The target is a glycosyltransferase family 2 protein from a Bacteroidia bacterium: MSELSIDKSRIVIVIPTYNEGDRLERVVNAIQKLGYHKIVVVDDNSVDGSVNNLRSKEVIVLQHVLNRGSGASTETGLSFVRETMDFDALITIDADTQHDPTDIDILLKEHFRQEADLTIGNRFMSDSNDIPDKTKFYNGIANITTSIICGKRVYDSQSGFKVFSRSAIKQIELNQDRFAHCSEALIKAHRLGLKVIDVPIKVYYPVEIRDKGQNLVNGIKTFINLIQNMLFKNN

The starting design is a 78-residue minibinder: SKYKSLKDVKPEDGPNIILVPALSFLSKKEMQKLKKELESLGVLVEIMPKNTIMVVVEEDTDVDEVKRIKLEAVKKKQ

Predicted starting complex, target first:
Amino acid sequence: MSELSIDKSRIVIVIPTYNEGDRLERVVNAIQKLGYHKIVVVDDNSVDGSVNNLRSKEVIVLQHVLNRGSGASTETGLSFVRETMDFDALITIDADTQHDPTDIDILLKEHFRQEADLTIGNRFMSDSNDIPDKTKFYNGIANITTSIICGKRVYDSQSGFKVFSRSAIKQIELNQDRFAHCSEALIKAHRLGLKVIDVPIKVYYPVEIRDKGQNLVNGIKTFINLIQNMLFKNN
Amino acid sequence: SKYKSLKDVKPEDGPNIILVPALSFLSKKEMQKLKKELESLGVLVEIMPKNTIMVVVEEDTDVDEVKRIKLEAVKKKQ
């Protein structure tokens, strides 16, 4: 019956964050309620007081002293866990409430069942996700670009919701400080011959007005940064 | 410091803030000197790969002094 039981004490959750307001605390609370208590928040020098909201929470906060980008924040968390913690799997999840923490259990079960090295929470595999058309378009470009670079089909290159095996954490080091780091993880995993799988996840795109036109610019920046990284090959 | 190693920092001990300065341009010798200076504030300091330094902030840690020591190290390099 319980052969797929997950020992949650062997799971580490890494949450990169920058100016997410009270959403950060809500994500942390939801993850703790699910029984995951090894939580590492990586704050990219937020100025909105959001990290102060964690004072009463049982988490570790790694705090950058200047803003370095989401890729740098993710690698800071991975490096800390790689060097200091004992774990079976590490999960990255965004602090912006677009991901559903209840999918953590689903990702982990498939990750261990398939003996994967990297499991991608795939936004585009679930018919129930209402993904904005512009988001689909620019993610499509990013997915094609990443697939060409990997030499293998990639279905969601920009997902921040991933499961890494201990082996993957020891072999993958992220050098992209900004938006290209999601593709970087995939490219490096494939080049190392690691087993990469996709699992459908739920995603939410709330009707809040804040800056949704910026997604277009961010998609183009991700493209450019990926090309720049390929030219310099920072393994 | 209450801690002997970053491995001793646990989530259940409350929010443990670890400052991560970006000082990758310093030499190994300069990093060790900075580590010793920061340790004089009574805090745990560890040097991680890629010349990353991590400083464990406790309730009585003077965070502004930690940040000031970082700035002094940068000025000496220039």
């Amino acid at each position: 019956m319980s052969e797929l039981s997950i020992d949650k004490s062997r799971i580490v959750i890494v949450i990169p964050t920058y100016n997410e307001g009270d959403r950060l605390e809500r994500v942390v609370n939801a993850i703790q309620k699910l029984g995951y208590h090894k939580i590492v928040v990586v704050d990219d020098n937020s100025v909105d007081g959001s990290v102060n909201n964690l004072r009463s929470k049982e988490v570790i906060v790694l705090q950058h002293v200047l803003n370095r980008g989401s890729g740098a924040s993710t690698e800071t968390g991975l490096s800390f866990v790689r060097e200091t913690m004992d774990f079976d799997a590490l999960i990255t999840i965004d602090a912006d409430t677009q991901h559903d923490p209840t999918d953590i259990d689903i990702l982990l079960k498939e990750h261990f069942r398939q003996e994967a090295d990297l499991t991608i929470g795939n936004r585009f595999m679930s018919d129930s996700n209402d993904i904005p058309d512009k988001t689909k378009f620019y993610n499509g470009i990013a997915n094609i670009t990443t697939s060409i670079i990997c030499g293998k089909r990639v279905y969601d290159s920009q997902s921040g919701f991933k499961v890494f095996s201990r082996s993957a954490i020891k072999q993958i080091e992220l050098n992209q400080d900004r938006f290209a780091h999601c593709s970087e993880a995939l490219i490096k995993a494939h080049r190392l011959g690691l087993k990469v799988i996709d699992v459908p996840i739920k995603v939410y795109y709330p009707v809040e007005i804040r800056d949704k036109g910026q997604n277009l610019v961010n998609g183009i920046k991700t493209f450019i940064n990926l090309i720049q990284n390929m030219l310099f090959k920072n393994n | 410091s209450k801690y002997k190693s970053l491995k001793d920092v646990k989530p259940e001990d409350g929010p443990n803030i670890i400052l991560v300065p970006a000082l990758s341009f310093l030499s190994k010798k300069e990093m060790q000197k900075l580590k010793k200076e920061l340790e004089s504030l009574g805090v745990l300091v560890e040097i991680m790969p890629k010349n990353t330094i991590m400083v464990v902030v406790e309730e009585d840690t003077d965070v502004d002094e930690v940040k000031r020591i970082k700035l002094e190290a940068v000025k000496k390099k220039q």

The site centres on a target strand, I60 to H64, whose backbone pairs with the binder's first strand. Nearby, the target offers a helix bearing T76, F80, E83 and T84, and loops including S56 to V59, V65 to R68 and E173 to N175. All structures and binding effects here are predicted by computation; none is measured.

Binder replacements N16→R, A22→Y and P49→V: good idea or bad idea for binding?

Result: Bad idea; predicted binding drops, and the starting design stays. R16 hydrogen-bonds to target V51 and N52, while the backbone bonds N16 made with target V59 and V61 pass to other binder residues. Y22 meets target R68 as alanine did, and V49 loses proline's contact with target E83. No single replacement can be blamed.

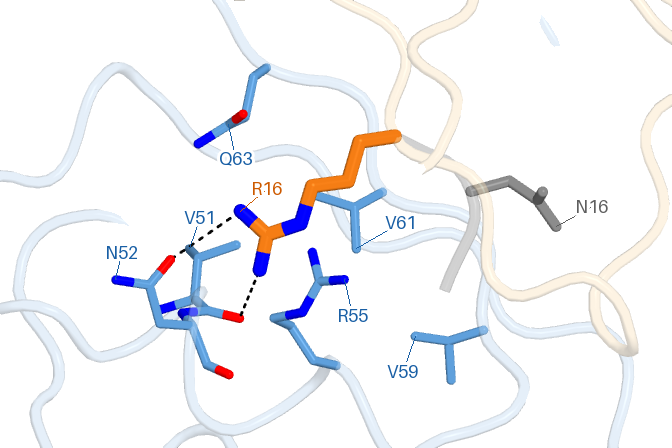
N16→R near target V51, N52 and V61, with the old side chain gray, the new one orange and target residues blue. Each close-up shows one of several predicted models, with close polar atoms joined by dashes; the text follows the consensus of the predictions, so the two can differ.

Following N16→L and L19→V, how does the mutant compare with the starting design?

Result: It is predicted to bind better and becomes the best design so far. L16 trades backbone bonds for contact with target V61 and Q63. Where L19 lay against target Q63 and V65, V19 bonds to their backbone and nestles among target L62, H64 and T76. The binder strand appears to slip by one residue, with I17 and V19 taking over roles held by I18 and V20.

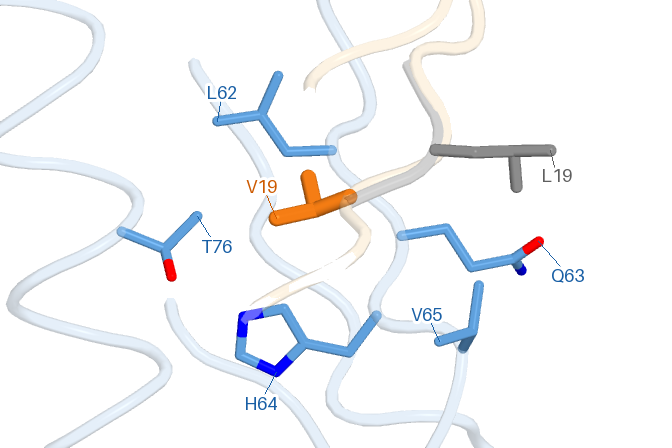
L19→V among target L62, H64 and T76.

Would the mutant with I17→F and V19→S bind less well than the best design so far?

Result: Yes, far less well in the prediction, so neither is kept. F17 leaves isoleucine's place against target L62 and F80 for target V51, V61 and Q63. S19 loses valine's snug contacts and backbone bonds. A bulky ring and a small polar group probably fit these largely nonpolar spots poorly.

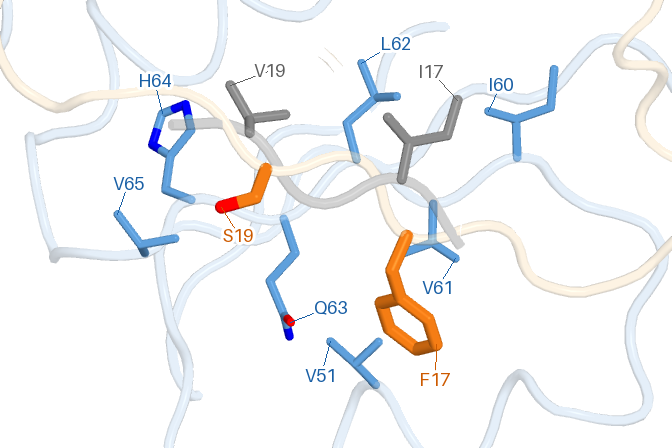
I17→F and V19→S along target I60 to V65.

What is the expected binding outcome of V9→D, I18→R and K70→Y?

Result: Probably much diminished binding, and the mutant is dropped. D9 loses valine's hold on target I60, R18 only grazes target Q63 where isoleucine rested, and Y70 still meets target V65. Binder P11 and P15 also lose backbone bonds to the target. A charge facing hydrophobic target I60 may unseat the loop.

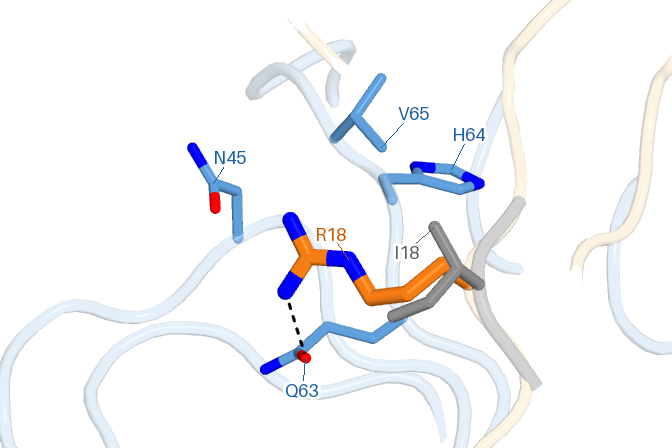
I18→R near target Q63 and V65.

Up, down, or flat: binding after K7→E and A22→L?

Result: Flat, as computed, so neither is carried forward. Binder position 7 touches target T84 with either charge. L22 leans on target R68, which alanine now hardly reaches, but the added contact brings no evident gain.

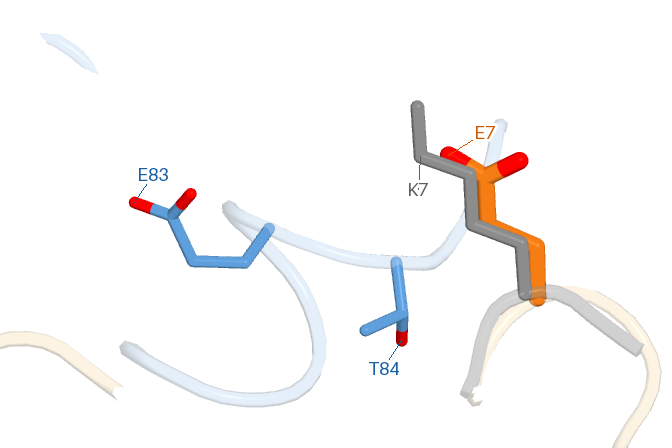
K7→E beside target E83 and T84.

P15→M, L16→F and V19→Y: good idea or bad idea for binding?

Result: Bad idea; modelled binding drops sharply, and all three are discarded. M15 loses proline's contact with target I60, and F16 exchanges target Q63 for V51. Y19 keeps its backbone bonds but loses target L62. Strand pairing seems insufficient without well-fitting side chains.

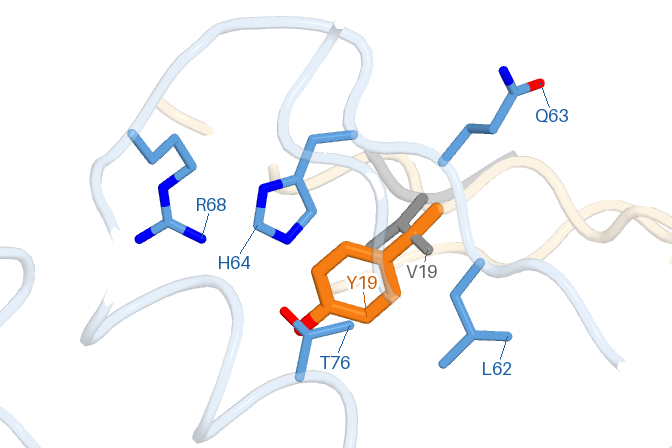
V19→Y near target L62, H64 and T76.

Following L6→G, I18→S and K70→A, how does the mutant compare with the best design so far?

Result: It is predicted to bind comparably and is not adopted. G6 largely releases target F80 and T84, S18 loosens from target Q63, and A70 still touches target V65. New contacts, including binder V9 with target F80 and binder P21 with target R68, may compensate, or the trimmed side chains may contribute little.

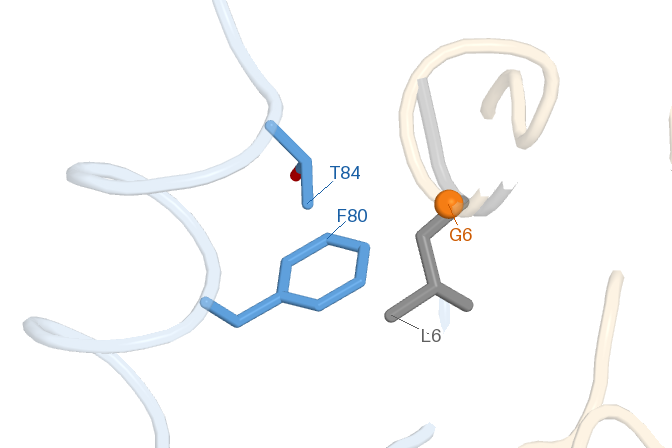
L6→G beside target F80 and T84.

Would the mutant with I17→L, S40→K and K70→F bind less well than the best design so far?

Result: No, it is expected to bind better, and all three are carried forward. L17 preserves isoleucine's backbone bonds and its contacts with target L62 and F80. F70, like lysine, meets target V65, while position 40 has no lasting contact before or after. Binder V9, P21 and V74 gain contacts with target F80, R68 and L66, respectively. Better hydrophobic fit is plausible, though no replacement is isolated.

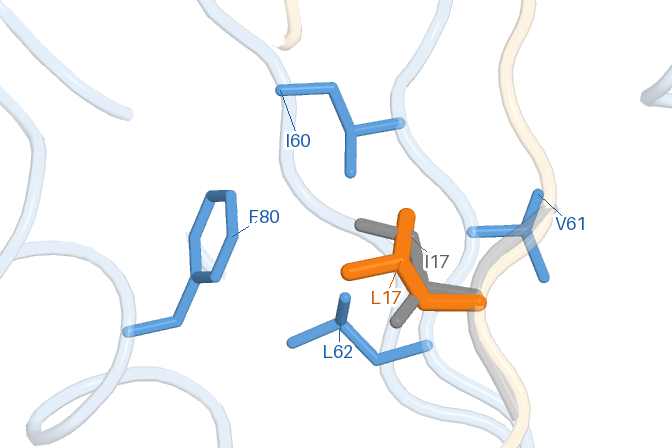
I17→L beside target L62 and F80.

What is the expected binding outcome of K7→R and E12→H?

Result: Probably unchanged binding, so neither is kept. R7 stays against target T84 and adds a hydrogen bond to the backbone of target E83. Position 12 still only brushes target E58, and binder V74 loses target L66.

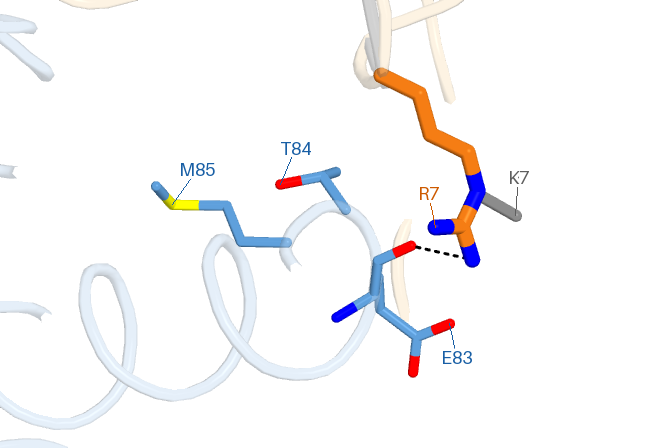
K7→R near target E83, T84 and M85.

Up, down, or flat: binding after G14→W, V19→N and F70→Y?

Result: Down, steeply, in the prediction, and the mutant is set aside. W14 gains contact with target R55 and V61, and Y70 adds target L66. N19 hydrogen-bonds to target T76 but gives up target L62, while binder V9 loses target I60 and F80. The additions may not repay the lost hydrophobic contacts.

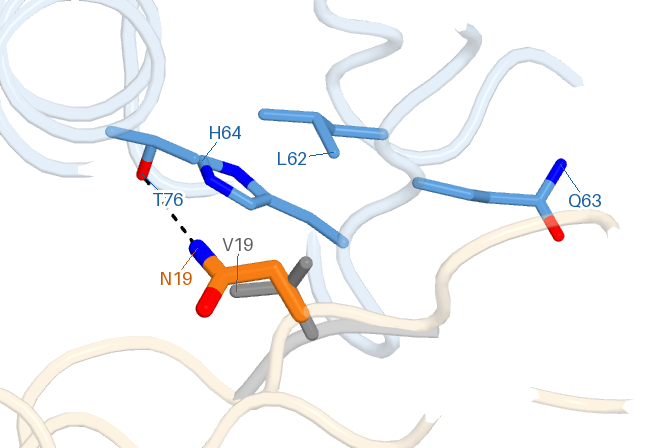
V19→N among target L62, H64 and T76.

G14→N and V20→A: good idea or bad idea for binding?

Result: Good idea; predicted affinity rises, making this the best design so far. Glycine only skimmed the target loop, whereas N14 rests on target S56 and hydrogen-bonds to the backbone of target K57 and E58. A20 mostly withdraws from target V65. An amide suits exposed loop backbone, so N14 is the likelier contributor, though it is not tested alone.

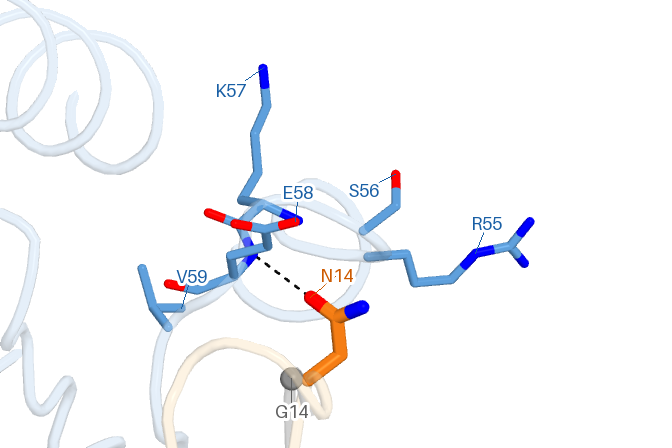
G14→N beside target S56, K57 and E58.

Following P11→D, P21→H and K50→S, how does the mutant compare with the best design so far?

Result: It is predicted to bind worse and is dropped. D11 keeps contact with hydrophobic target I60 but puts a charge there. H21 trades target H64 and R68 for A72. S50 hydrogen-bonds to target E173 but lacks lysine's bonds to target L174 and N175. Any of these could contribute.

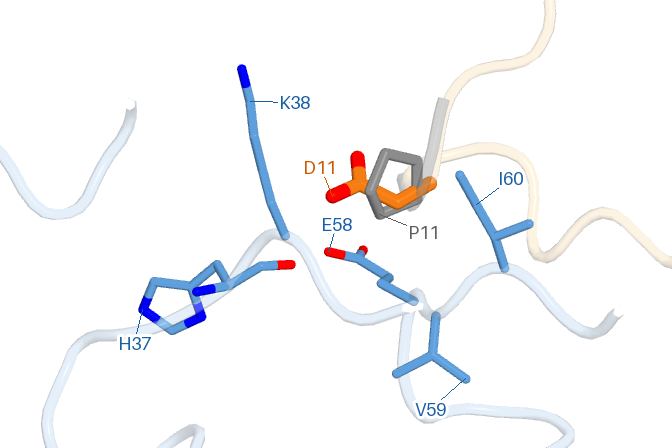
P11→D near target V59 and I60.

Would the mutant with K7→Q and M54→I bind less well than the best design so far?

Result: No, about as well in the model, and neither is retained. Q7 meets target T84 as lysine did. I54 has little of methionine's contact with target F80, and binder V9 loses that ring too. New contacts from binder P11 and M48 to target V59 and S79, respectively, may offset this.

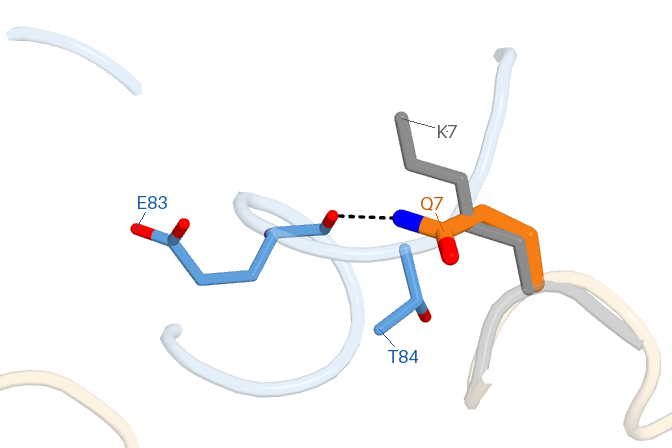
K7→Q beside target E83 and T84.

What is the expected binding outcome of L6→F, V9→A and P15→Q?

Result: Probably greatly diminished binding, so the mutant is discarded. F6 gains target F80, but A9 scarcely reaches target I60 and F80, both of which valine contacted. Q15 keeps the backbone bond to target V61 while losing target I60. Uncovering that hydrophobic side chain is a likely cost.

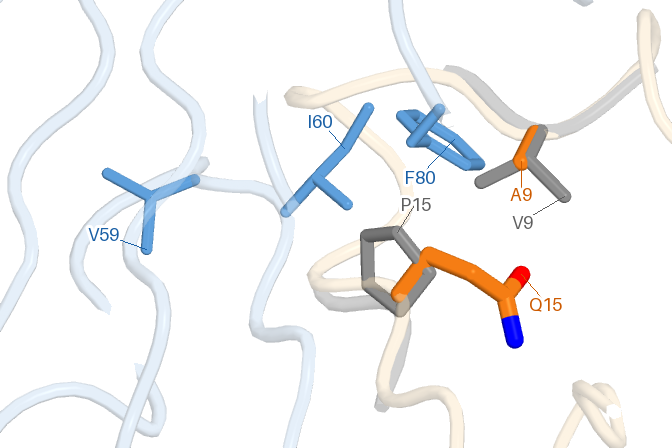
P15→Q and V9→A around target V59, I60 and F80.

Up, down, or flat: binding after V9→W and K50→Q?

Result: Down by a large predicted margin, and neither is kept. W9 still touches target I60 and F80, but its bulk may displace the binder loop, since N14 loses part of its hold. Q50 stays against target E173 without lysine's positive charge or its hydrogen bonds to target L174 and N175. The two effects cannot be separated.

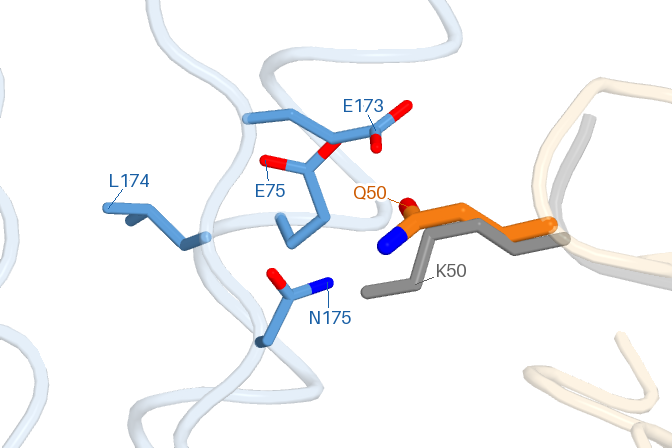
K50→Q near target E173, L174 and N175.

K7→E, P21→E and K67→N: good idea or bad idea for binding?

Result: Neither, really. Computed binding holds steady, and the best design so far stands. E21 forms a salt bridge with target R68 in place of proline's backbone hydrogen bond, N67 loses lysine's bond to target Q63, and E7 remains against target T84. Gains and losses may cancel.

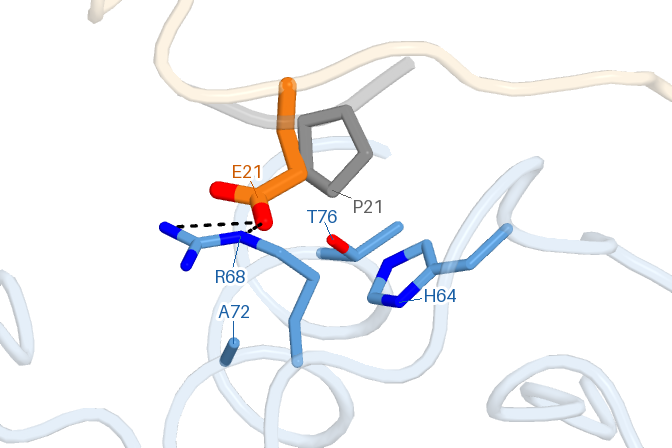
P21→E beside target H64 and R68.

Following Q32→E and M48→F, how does the mutant compare with the best design so far?

Result: It is expected to bind comparably and is not adopted. Position 32 makes no stable target contact either way. M48 touched only target E83, while F48 also spreads over target S79, F80 and T84, and binder L6 loses target T84. The contacts do not clearly explain why the broader coverage brings no gain.

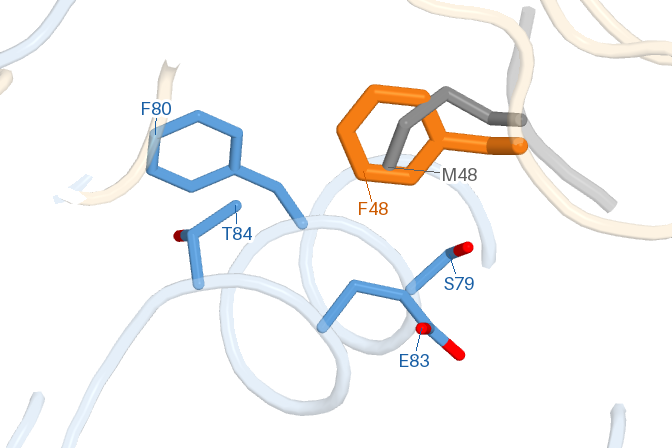
M48→F against target S79, F80, E83 and T84.

The best design overall carries N16→L, L19→V, I17→L, S40→K, K70→F, G14→N and V20→A. It has a confidently modelled interface and is predicted to bind far better than the start: SKYKSLKDVKPEDNPLLIVAPALSFLSKKEMQKLKKELEKLGVLVEIMPKNTIMVVVEEDTDVDEVKRIFLEAVKKKQ

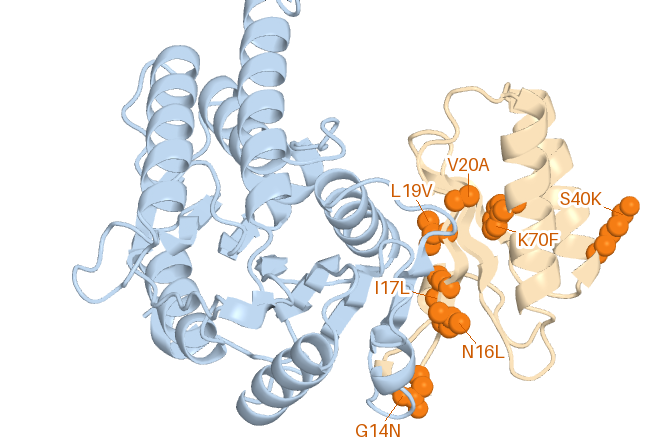
The whole final complex, with the target pale blue, the binder pale orange and side chains that differ from the start as orange spheres.

What does this target want from a binder?

The predictions favor a strand paired with the target's backbone at V61, Q63 and V65, through binder positions 15, 17 and 19, and furnished with moderately sized aliphatic side chains. Binder L16 covers target V61, L17 meets target L62 and F80, and V19 fits among target L62, H64 and T76. In the preceding loop, they favor compact nonpolar residues around target I60, namely binder V9, P11 and P15.

At the edges, the favored design uses polar groups: N14 for the backbone of target K57 and E58, and K50 for target E173 to N175. It also places F70 against target V65. Binder position 7 accepts positive, negative or neutral side chains, and extra bulk at 22 or 48 shows no predicted benefit.

The predictions disfavor mutants with polar or aromatic residues at binder position 19, an aromatic at 17, charged, tiny or bulky residues at 9, or the loss of P15 or K50. Every mutant combines replacements, so these preferences are inferences, best supported where they recur, at positions 9 and 19.